The target is a restriction endonuclease domain-containing protein from unclassified Gemmatimonadota.

Target sequence: MSYVLKLRDVIVGRSDLAQRDADRRTAHGAFRPGLGWELVEPIFALLPVGDVDASDEQRSRYRRARDTLALVLYAPNGALVETSRIDITPDAASSTGLTLDVGIVDETFWRR

Starting nanobody binder, numbered sequentially along the chain: EVQLVESGGGLVQAGGSLRLSCVASGISISTLALAWYRQPPGNERDWVATINIIKTSYADSVKGRFTVSRDNAKNTLYLQMNSLEPEDTATYYCWDFDNDIWGQGTLVTVSS

Here is the predicted structure of the unmutated complex.
């Protein structure tokens, strides 16, 4: 069962979001890029990776660009999932080398 | 050091209004995903409201009564609470989704 991330009608990628923290209202999982990934990849590359600290200006530029994409998350059943934050970052521990990390404010997501 | 400090709590009669403030230091809030949470006496923390660059979201229990906003010039997150009910009695916390930082909390007591 996969959650689907879209830019408008274009599939950017998928994740199971298997790691969840209900107290923080966050979830993450391996991110599997779709055909639309190349449309958004430059935005998620704005923040430096590794052991280099990004400046406050770089972090703000990234957050602004990230949020302005207005990416939409869909549940496996096709229902829209309300989010506060969507990050896609390199992760050597991930099976795809990428992690999708999402702030999820949708109360239906957290209810049984 | 990044800090969030809540204020504006107090005793208010049912039907009244109160505005909470969360002042950030050490970081600009202008692009952060920020939230308000509350912890009723003897209970778990509950999500109240979230704001990012493009949208605000609210828990069903406060929708229409509470409004989250921010003032970038004052580096302050607000929660305007109207039509308060005794069930709104709680310690209110602000939280930074992007940096995983919590404030110390401010107590709101709504008397009948």
């Amino acid at each position: 069962m996969s959650y689907v991330l879209k830019l408008r009608d274009v599939i950017v990628g998928r994740s199971d979001l298997a790691q969840r923290d209900a107290d923080r209202r966050t979830a993450h999982g391996a991110f599997r890029p779709g055909l639309g990934w190349e449309l958004v990849e430059p935005i998620f590359a704005l923040l430096p990776v590794g052991d280099v600290d990004a400046s406050d200006e770089q972090r703000s530029r990234y957050r602004r660009a990230r949020d302005t994409l207005a990416l939409v998350l869909y549940a496996p059943n096709g229902a829209l999932v309300e989010t506060s934050r969507i990050d896609i970052t390199p992760d050597a521990a991930s099976s795809t080398g990428l992690t999708l990390d999402v702030g999820i404010v949708d109360e239906t997501f957290w209810r049984r | 050091e990044v800090q969030l400090v809540e204020s504006g709590g107090g005793l208010v009669q049912a039907g009244g209004s109160l505005r909470l403030s969360c002042v950030a230091s050490g970081i600009s809030i202008s692009t952060l995903a920020l939230a308000w949470y509350r912890q009723p006496p003897g209970n778990e923390r509950d999500w109240v409201a979230t704001i990012n660059i493009i949208k605000t979201s609210y828990a069903d229990s406060v929708k229409g009564r509470f409004t989250v906003s921010r003032d970038n010039a004052k580096n302050t997150l607000y929660l305007q609470m109207n039509s308060l009910e005794p069930e709104d009695t709680a310690t209110y916390y602000c939280w930074d989704f992007d940096n995983d930082i919590w404030g110390q909390g401010t107590l709101v007591t709504v008397s009948s």

All structures and binding changes described here are computed predictions, not measurements.

The first step applies Ser30→Thr/Leu32→Ile/Asp98→Thr to the binder. In CDR1, Ser30 has no stable contact and Leu32 rests against target Arg63. Asp98, in CDR3, also touches Arg63, forms a salt bridge with target Arg66 and lies near target Asp87. Predicted binding is much weaker, and the starting design remains the incumbent. The model cannot place the variant reliably. Loss of the salt bridge is a plausible cause, but the mutations are not separated.

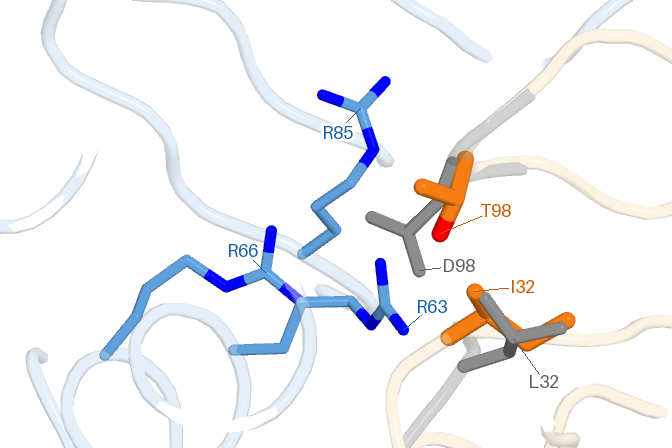
Asp98→Thr and Leu32→Ile are overlaid on the incumbent's pose near target Arg63, Arg66 and Arg85, with old side chains gray, new ones orange and target residues blue. Here and below, any dashes link polar atoms that lie close in one sampled model; some don't hold up in repeat predictions, and the text doesn't count them.

Step 2, Ala33→Val, enlarges a CDR1 residue that grazes target Ser84 and Arg85. The variant is a much poorer predicted binder, has no dependable pose and is dropped. Valine may fit badly among this design's neighbouring side chains, although the contacts do not establish that.

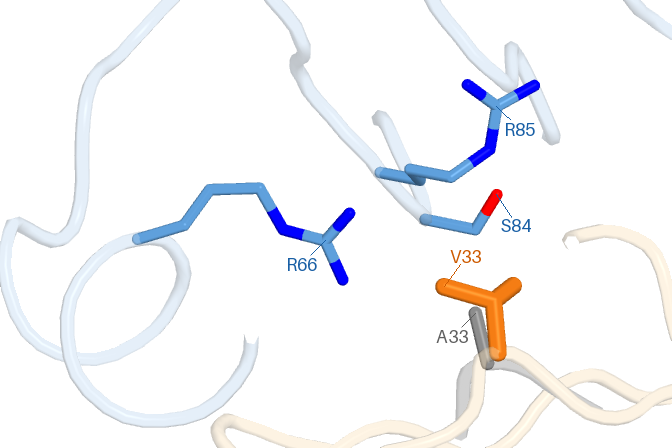
Ala33→Val is overlaid on the incumbent's pose beside target Arg66, Ser84 and Arg85.

Step 3 alters CDR2 with Ile53→Leu/Ile54→Leu/Ser57→Phe. Ile53 lies against target Arg64 and Asp67, Ile54 meets target Asp67 and Ala70, and Ser57 hydrogen-bonds to target Glu82. Predicted binding is much stronger, and this variant becomes the incumbent. Leu53 keeps the same partners, Leu54 only brushes target Asp67 and Thr68, and Phe57 spreads across target Glu82, Ser84 and Val105. Binder Asp46 gains a salt bridge to target Arg25, while binder Lys55 loses its bridge to Glu82. Burial of more surface under the aromatic ring may contribute, but the gain belongs to the mutations jointly.

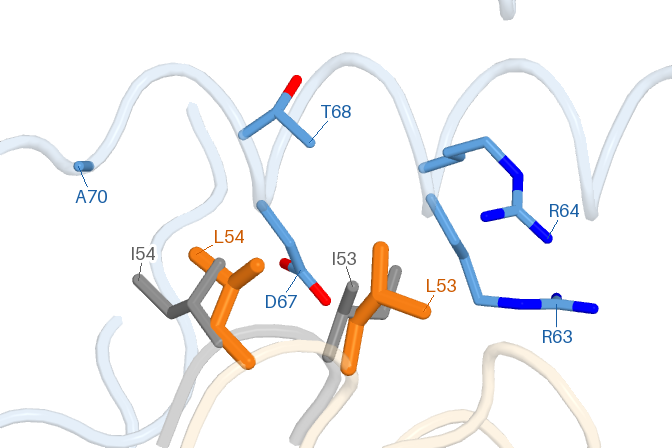
Ile53→Leu and Ile54→Leu appear with target Arg64, Asp67, Thr68 and Ala70.

In step 4, Thr31→Ile replaces a CDR1 residue that hydrogen-bonds to Ser60 and Arg63 on a target helix. By the model, the variant is less likely to bind, so Thr31 stays. Isoleucine still touches Ser60 and has a backbone hydrogen bond to Arg63, but the bond to Ser60 is gone. This polar patch probably suits a hydroxyl better than added hydrocarbon.

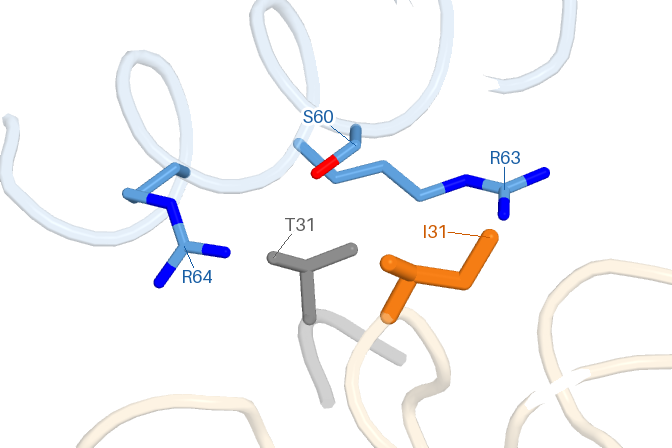
Thr31→Ile is shown with target Ser60, Arg63 and Arg64.

Step 5 combines Ala33→Ile/Asn52→Asp/Phe97→Asn. Ala33 now has no persistent contact, Asn52 in CDR2 hydrogen-bonds to the backbone of target Ser84, and Phe97 in CDR3 covers target Thr26, Arg85 and Gly103. The result is a far poorer predicted binder, and the incumbent stands. No reliable complex emerges. Crowding at position 33 or loss of the amide hydrogen-bond donor at 52 could be responsible, but no single mutation can be blamed.

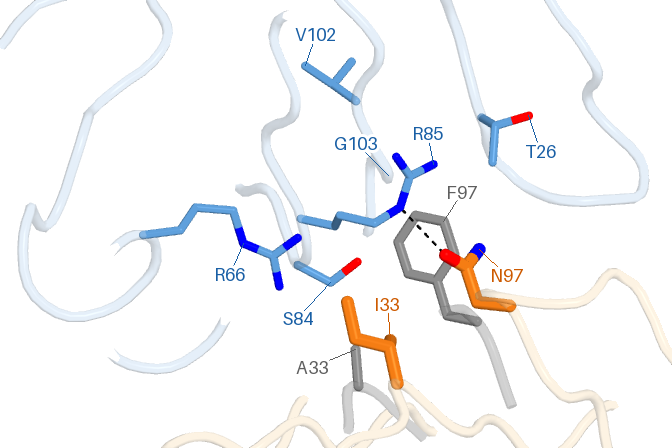
Phe97→Asn and Ala33→Ile appear among target Thr26, Ser84, Arg85 and Gly103.

Step 6 is Asp98→Tyr, at a residue that now touches target Arg63 and forms salt bridges with target Arg66 and Arg85. Predicted binding weakens sharply, and the mutation is discarded. The model finds no convincing placement, probably because a bulky neutral ring cannot replace a carboxylate between arginines.

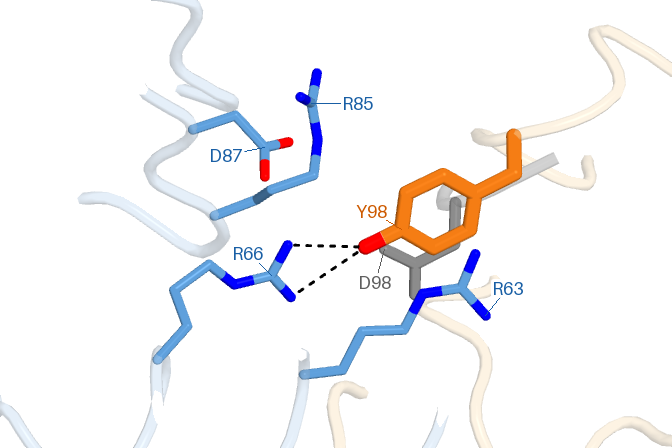
Asp98→Tyr is shown with target Arg63, Arg66, Arg85 and Asp87.

In step 7, Thr50→Leu changes a CDR2 residue in only marginal contact with target Ser84 and Val105. The variant is a better predicted binder and takes over as the incumbent. Leu50 settles against Ser84. In the binder framework, Tyr37 gains a hydrogen bond to the backbone of target Asp23, while Trp47 loses its packing against target Glu107. The longer side chain may fill space that threonine leaves open in this design.

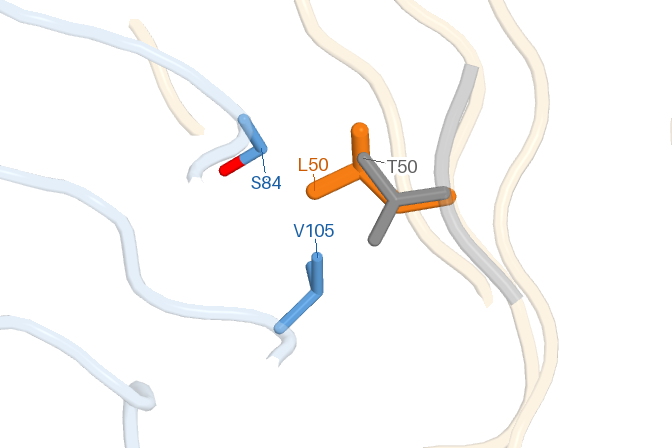
Thr50→Leu appears beside target Ser84 and Val105.

Step 8 makes Phe97→Asn alone, removing the ring that lies on target Thr26, Arg85 and Gly103. Predicted binding is essentially unchanged, and the incumbent keeps Phe97. Asn97 touches and hydrogen-bonds to Arg85, while binder Asp98 loses its salt bridge to that arginine. The new polar contact seems roughly to offset the losses, suggesting that the ring is dispensable.

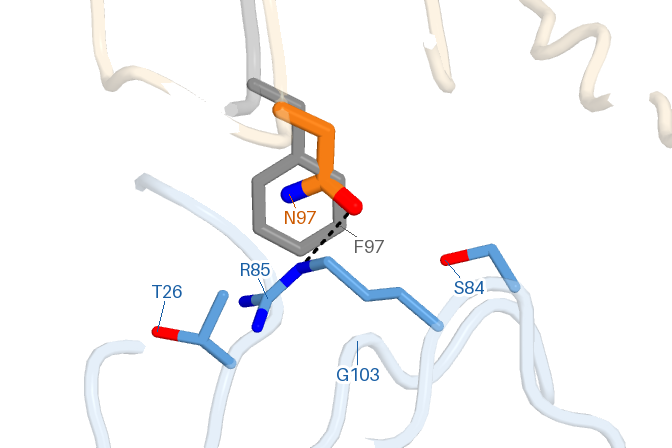
Phe97→Asn is shown with target Thr26, Ser84, Arg85 and Gly103.

Step 9 introduces Thr31→Ile/Leu50→Phe/Leu54→Tyr. Thr31 hydrogen-bonds to target Ser60 and Arg63 and touches target Arg64, Leu50 meets target Ser84, and Leu54 rests on target Thr68. The model rates this variant much less likely to bind, and it is set aside without a trustworthy pose. Thr31→Ile was already unfavorable alone, and the aromatic rings may add crowding, though their effects are not isolated.

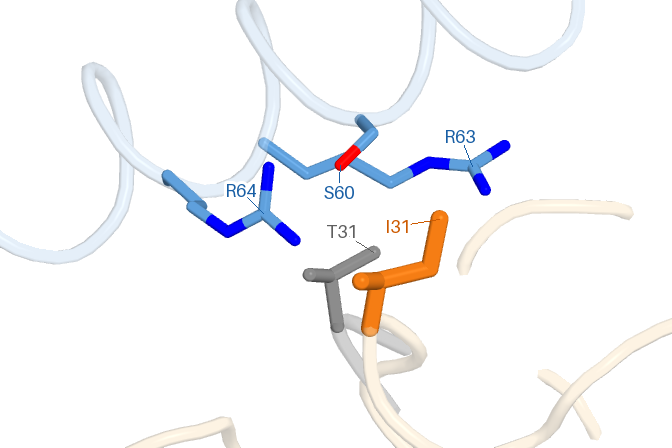
Thr31→Ile appears near target Ser60, Arg63 and Arg64.

In step 10, Asp98→Leu replaces the acid paired with target Arg66 and Arg85. Predicted binding is far weaker, so Asp98 is retained. The variant has no well-defined bound position. Since leucine is much closer to aspartate in shape than tyrosine is, lost charge is a likelier common explanation than bulk.

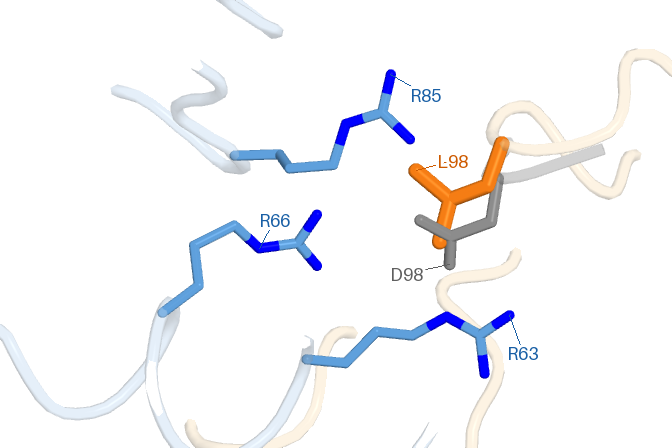
Asp98→Leu is overlaid on the incumbent's pose with target Arg63, Arg66 and Arg85.

Step 11, Leu50→Ile, exchanges the side chain resting on target Ser84 for its isomer. This is a much poorer predicted binder and is not kept. Ile50 still meets Ser84, but hydrogen bonds from binder Tyr37 to target Asp23 and from binder Asp60 to target Glu107 disappear, while binder Trp47 gains one to Glu107. A shift in how the binder sits is possible, but the contacts do not explain so large a loss.

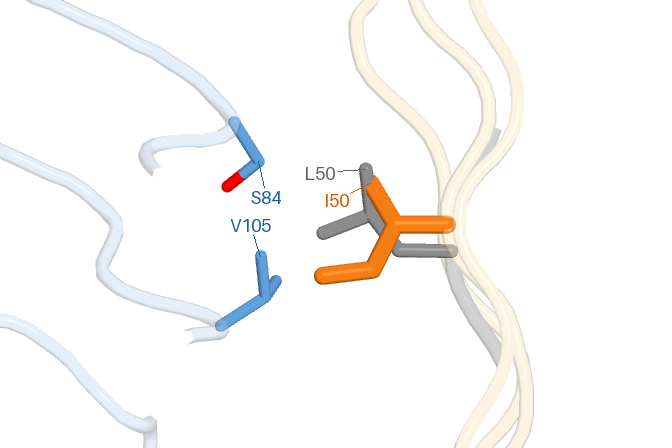
Leu50→Ile is shown beside target Ser84 and Val105.

Step 12 makes Phe57→Val, where the ring spans target Glu82, Ser84 and Val105. Predicted binding is much weaker, leaving the incumbent in place. The model settles on no credible complex. Valine is presumably too short to cover this patch, which supports a role for Phe57 in the gain at step 3.

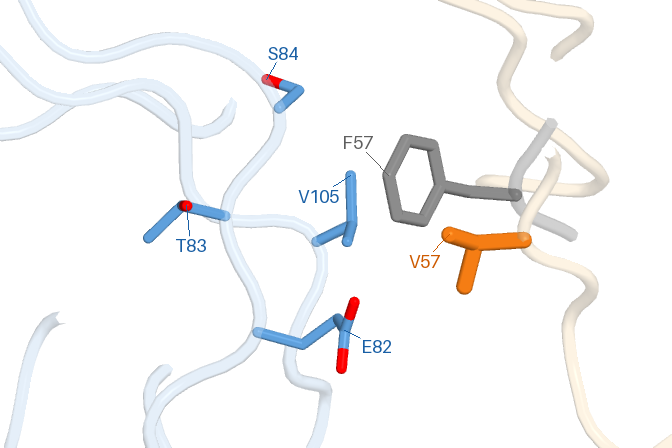
Phe57→Val appears with target Glu82, Thr83, Ser84 and Val105.

In step 13, Phe97→Glu puts an acid in place of the ring contacting target Thr26, Arg85 and Gly103. By the model, the variant is more likely to bind, and it becomes the incumbent. Glu97 lies along Arg85, forms a salt bridge with it and hydrogen-bonds to target Ser84. Neutral asparagine only matched phenylalanine here, so charge complementarity is the likely advantage.

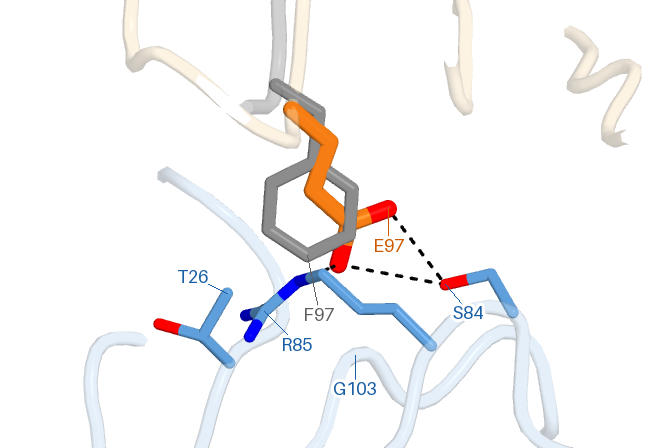
Phe97→Glu is shown among target Thr26, Ser84, Arg85 and Gly103.

Step 14 applies Ala33→Val/Leu50→Thr. Ala33 lightly touches target Ser84, and Leu50 now contacts target Ser84 and Val105. Predicted binding is stronger, and both mutations pass into the incumbent. Val33 reaches target Arg85 and Thr50 keeps the Val105 contact, although binder Glu97 loses its hydrogen bond to Ser84. Valine was strongly unfavorable in step 2, also alongside Thr50, so its effect appears to depend on the intervening mutations. Replacing Phe97 may have made room near Arg85, but no variant isolates this.

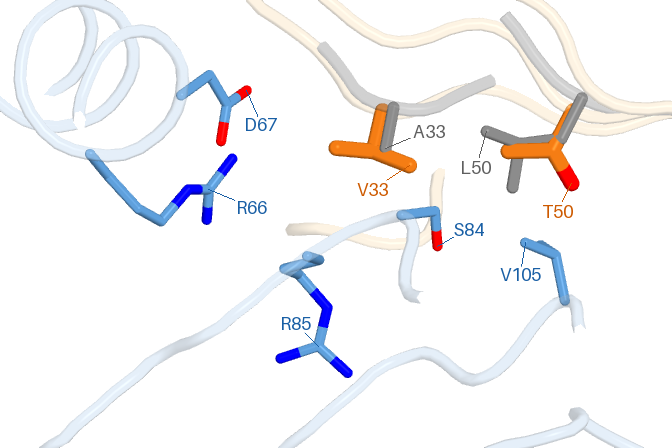
Leu50→Thr and Ala33→Val appear with target Ser84, Arg85 and Val105.

Step 15 introduces Leu32→Phe/Thr50→Ala, at residues resting on target Arg63 and Val105, respectively. The variant is a poorer predicted binder and is dropped. Phe32 maintains the Arg63 contact, but Ala50 scarcely reaches Val105, and binder Trp47 no longer packs against target Glu107. Looser packing around position 50 may be the cause, though an effect of Phe32 cannot be excluded.

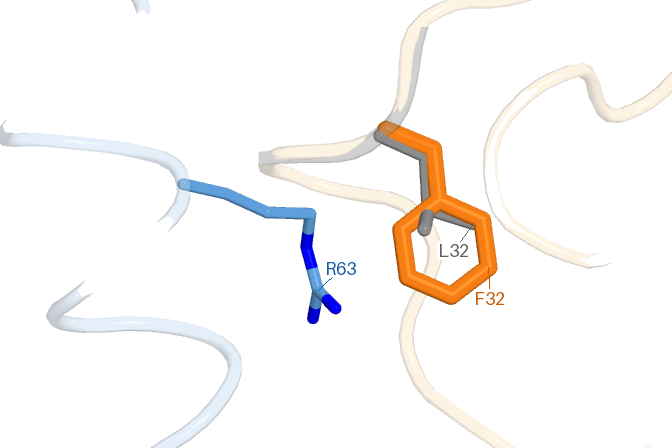
Leu32→Phe is shown beside target Arg63.

In step 16, Leu54→Asp places a charge on the CDR2 residue that leans on target Thr68. Predicted binding is weaker, and Leu54 stays. Asp54 finds no lasting partner, and binder Leu53 loses contact with target Arg64. New hydrogen bonds from binder Asn52 to target Asp67 and from binder Glu97 to target Ser84 apparently do not compensate. The acid probably sacrifices useful nonpolar contact and may be repelled by Asp67.

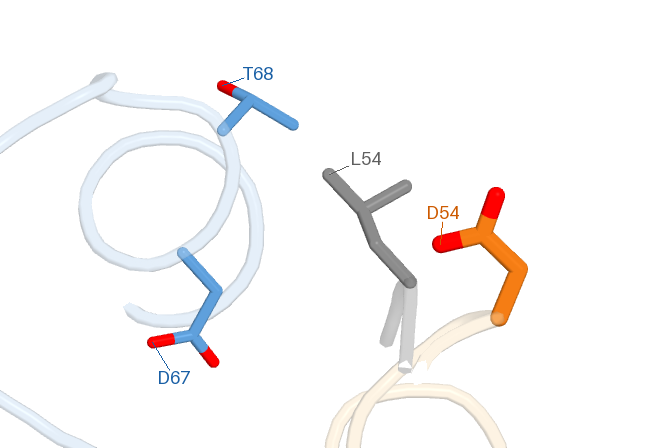
Leu54→Asp appears with target Asp67 and Thr68.

The best design overall is the incumbent from step 14. It carries Ala33→Val/Ile53→Leu/Ile54→Leu/Ser57→Phe/Phe97→Glu and is a much better predicted binder than the starting nanobody.

Final sequence: EVQLVESGGGLVQAGGSLRLSCVASGISISTLVLAWYRQPPGNERDWVATINLLKTFYADSVKGRFTVSRDNAKNTLYLQMNSLEPEDTATYYCWDEDNDIWGQGTLVTVSS

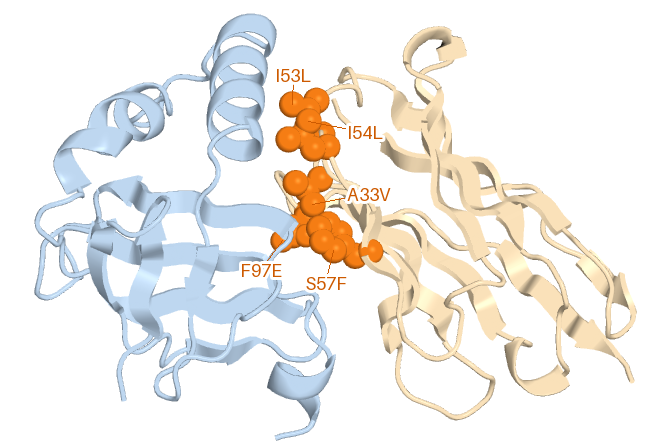
The final complex is shown with the target pale blue, the binder pale orange and the side chains that differ from the start as orange spheres.

The predictions favor a binder that meets this target's arginines with acids. Binder Asp98 pairs with target Arg66 and binder Glu97 with target Arg85, while the binder's unvaried Asp46, Asp60 and Asp100 pair with target Arg25, Arg111 and Arg24, respectively. The model also favors an aromatic ring at binder position 57 over target Glu82, Ser84 and Val105, a hydroxyl at 31 for target Ser60 and Arg63, and aliphatic side chains at 53 and 54 along the target helix. Binder Asn52 and framework Tyr37 and Trp47 add contacts that are not tested individually.

Binder positions 33 and 50 appear to depend on their surroundings: Val33 is accepted with the revised CDR2 and Glu97, and position 50 takes leucine or threonine according to context. The predictions argue against neutralizing Asp98, shrinking Phe57, placing isoleucine at 31 or 50, and adding an acid at 54, where it finds no positive partner.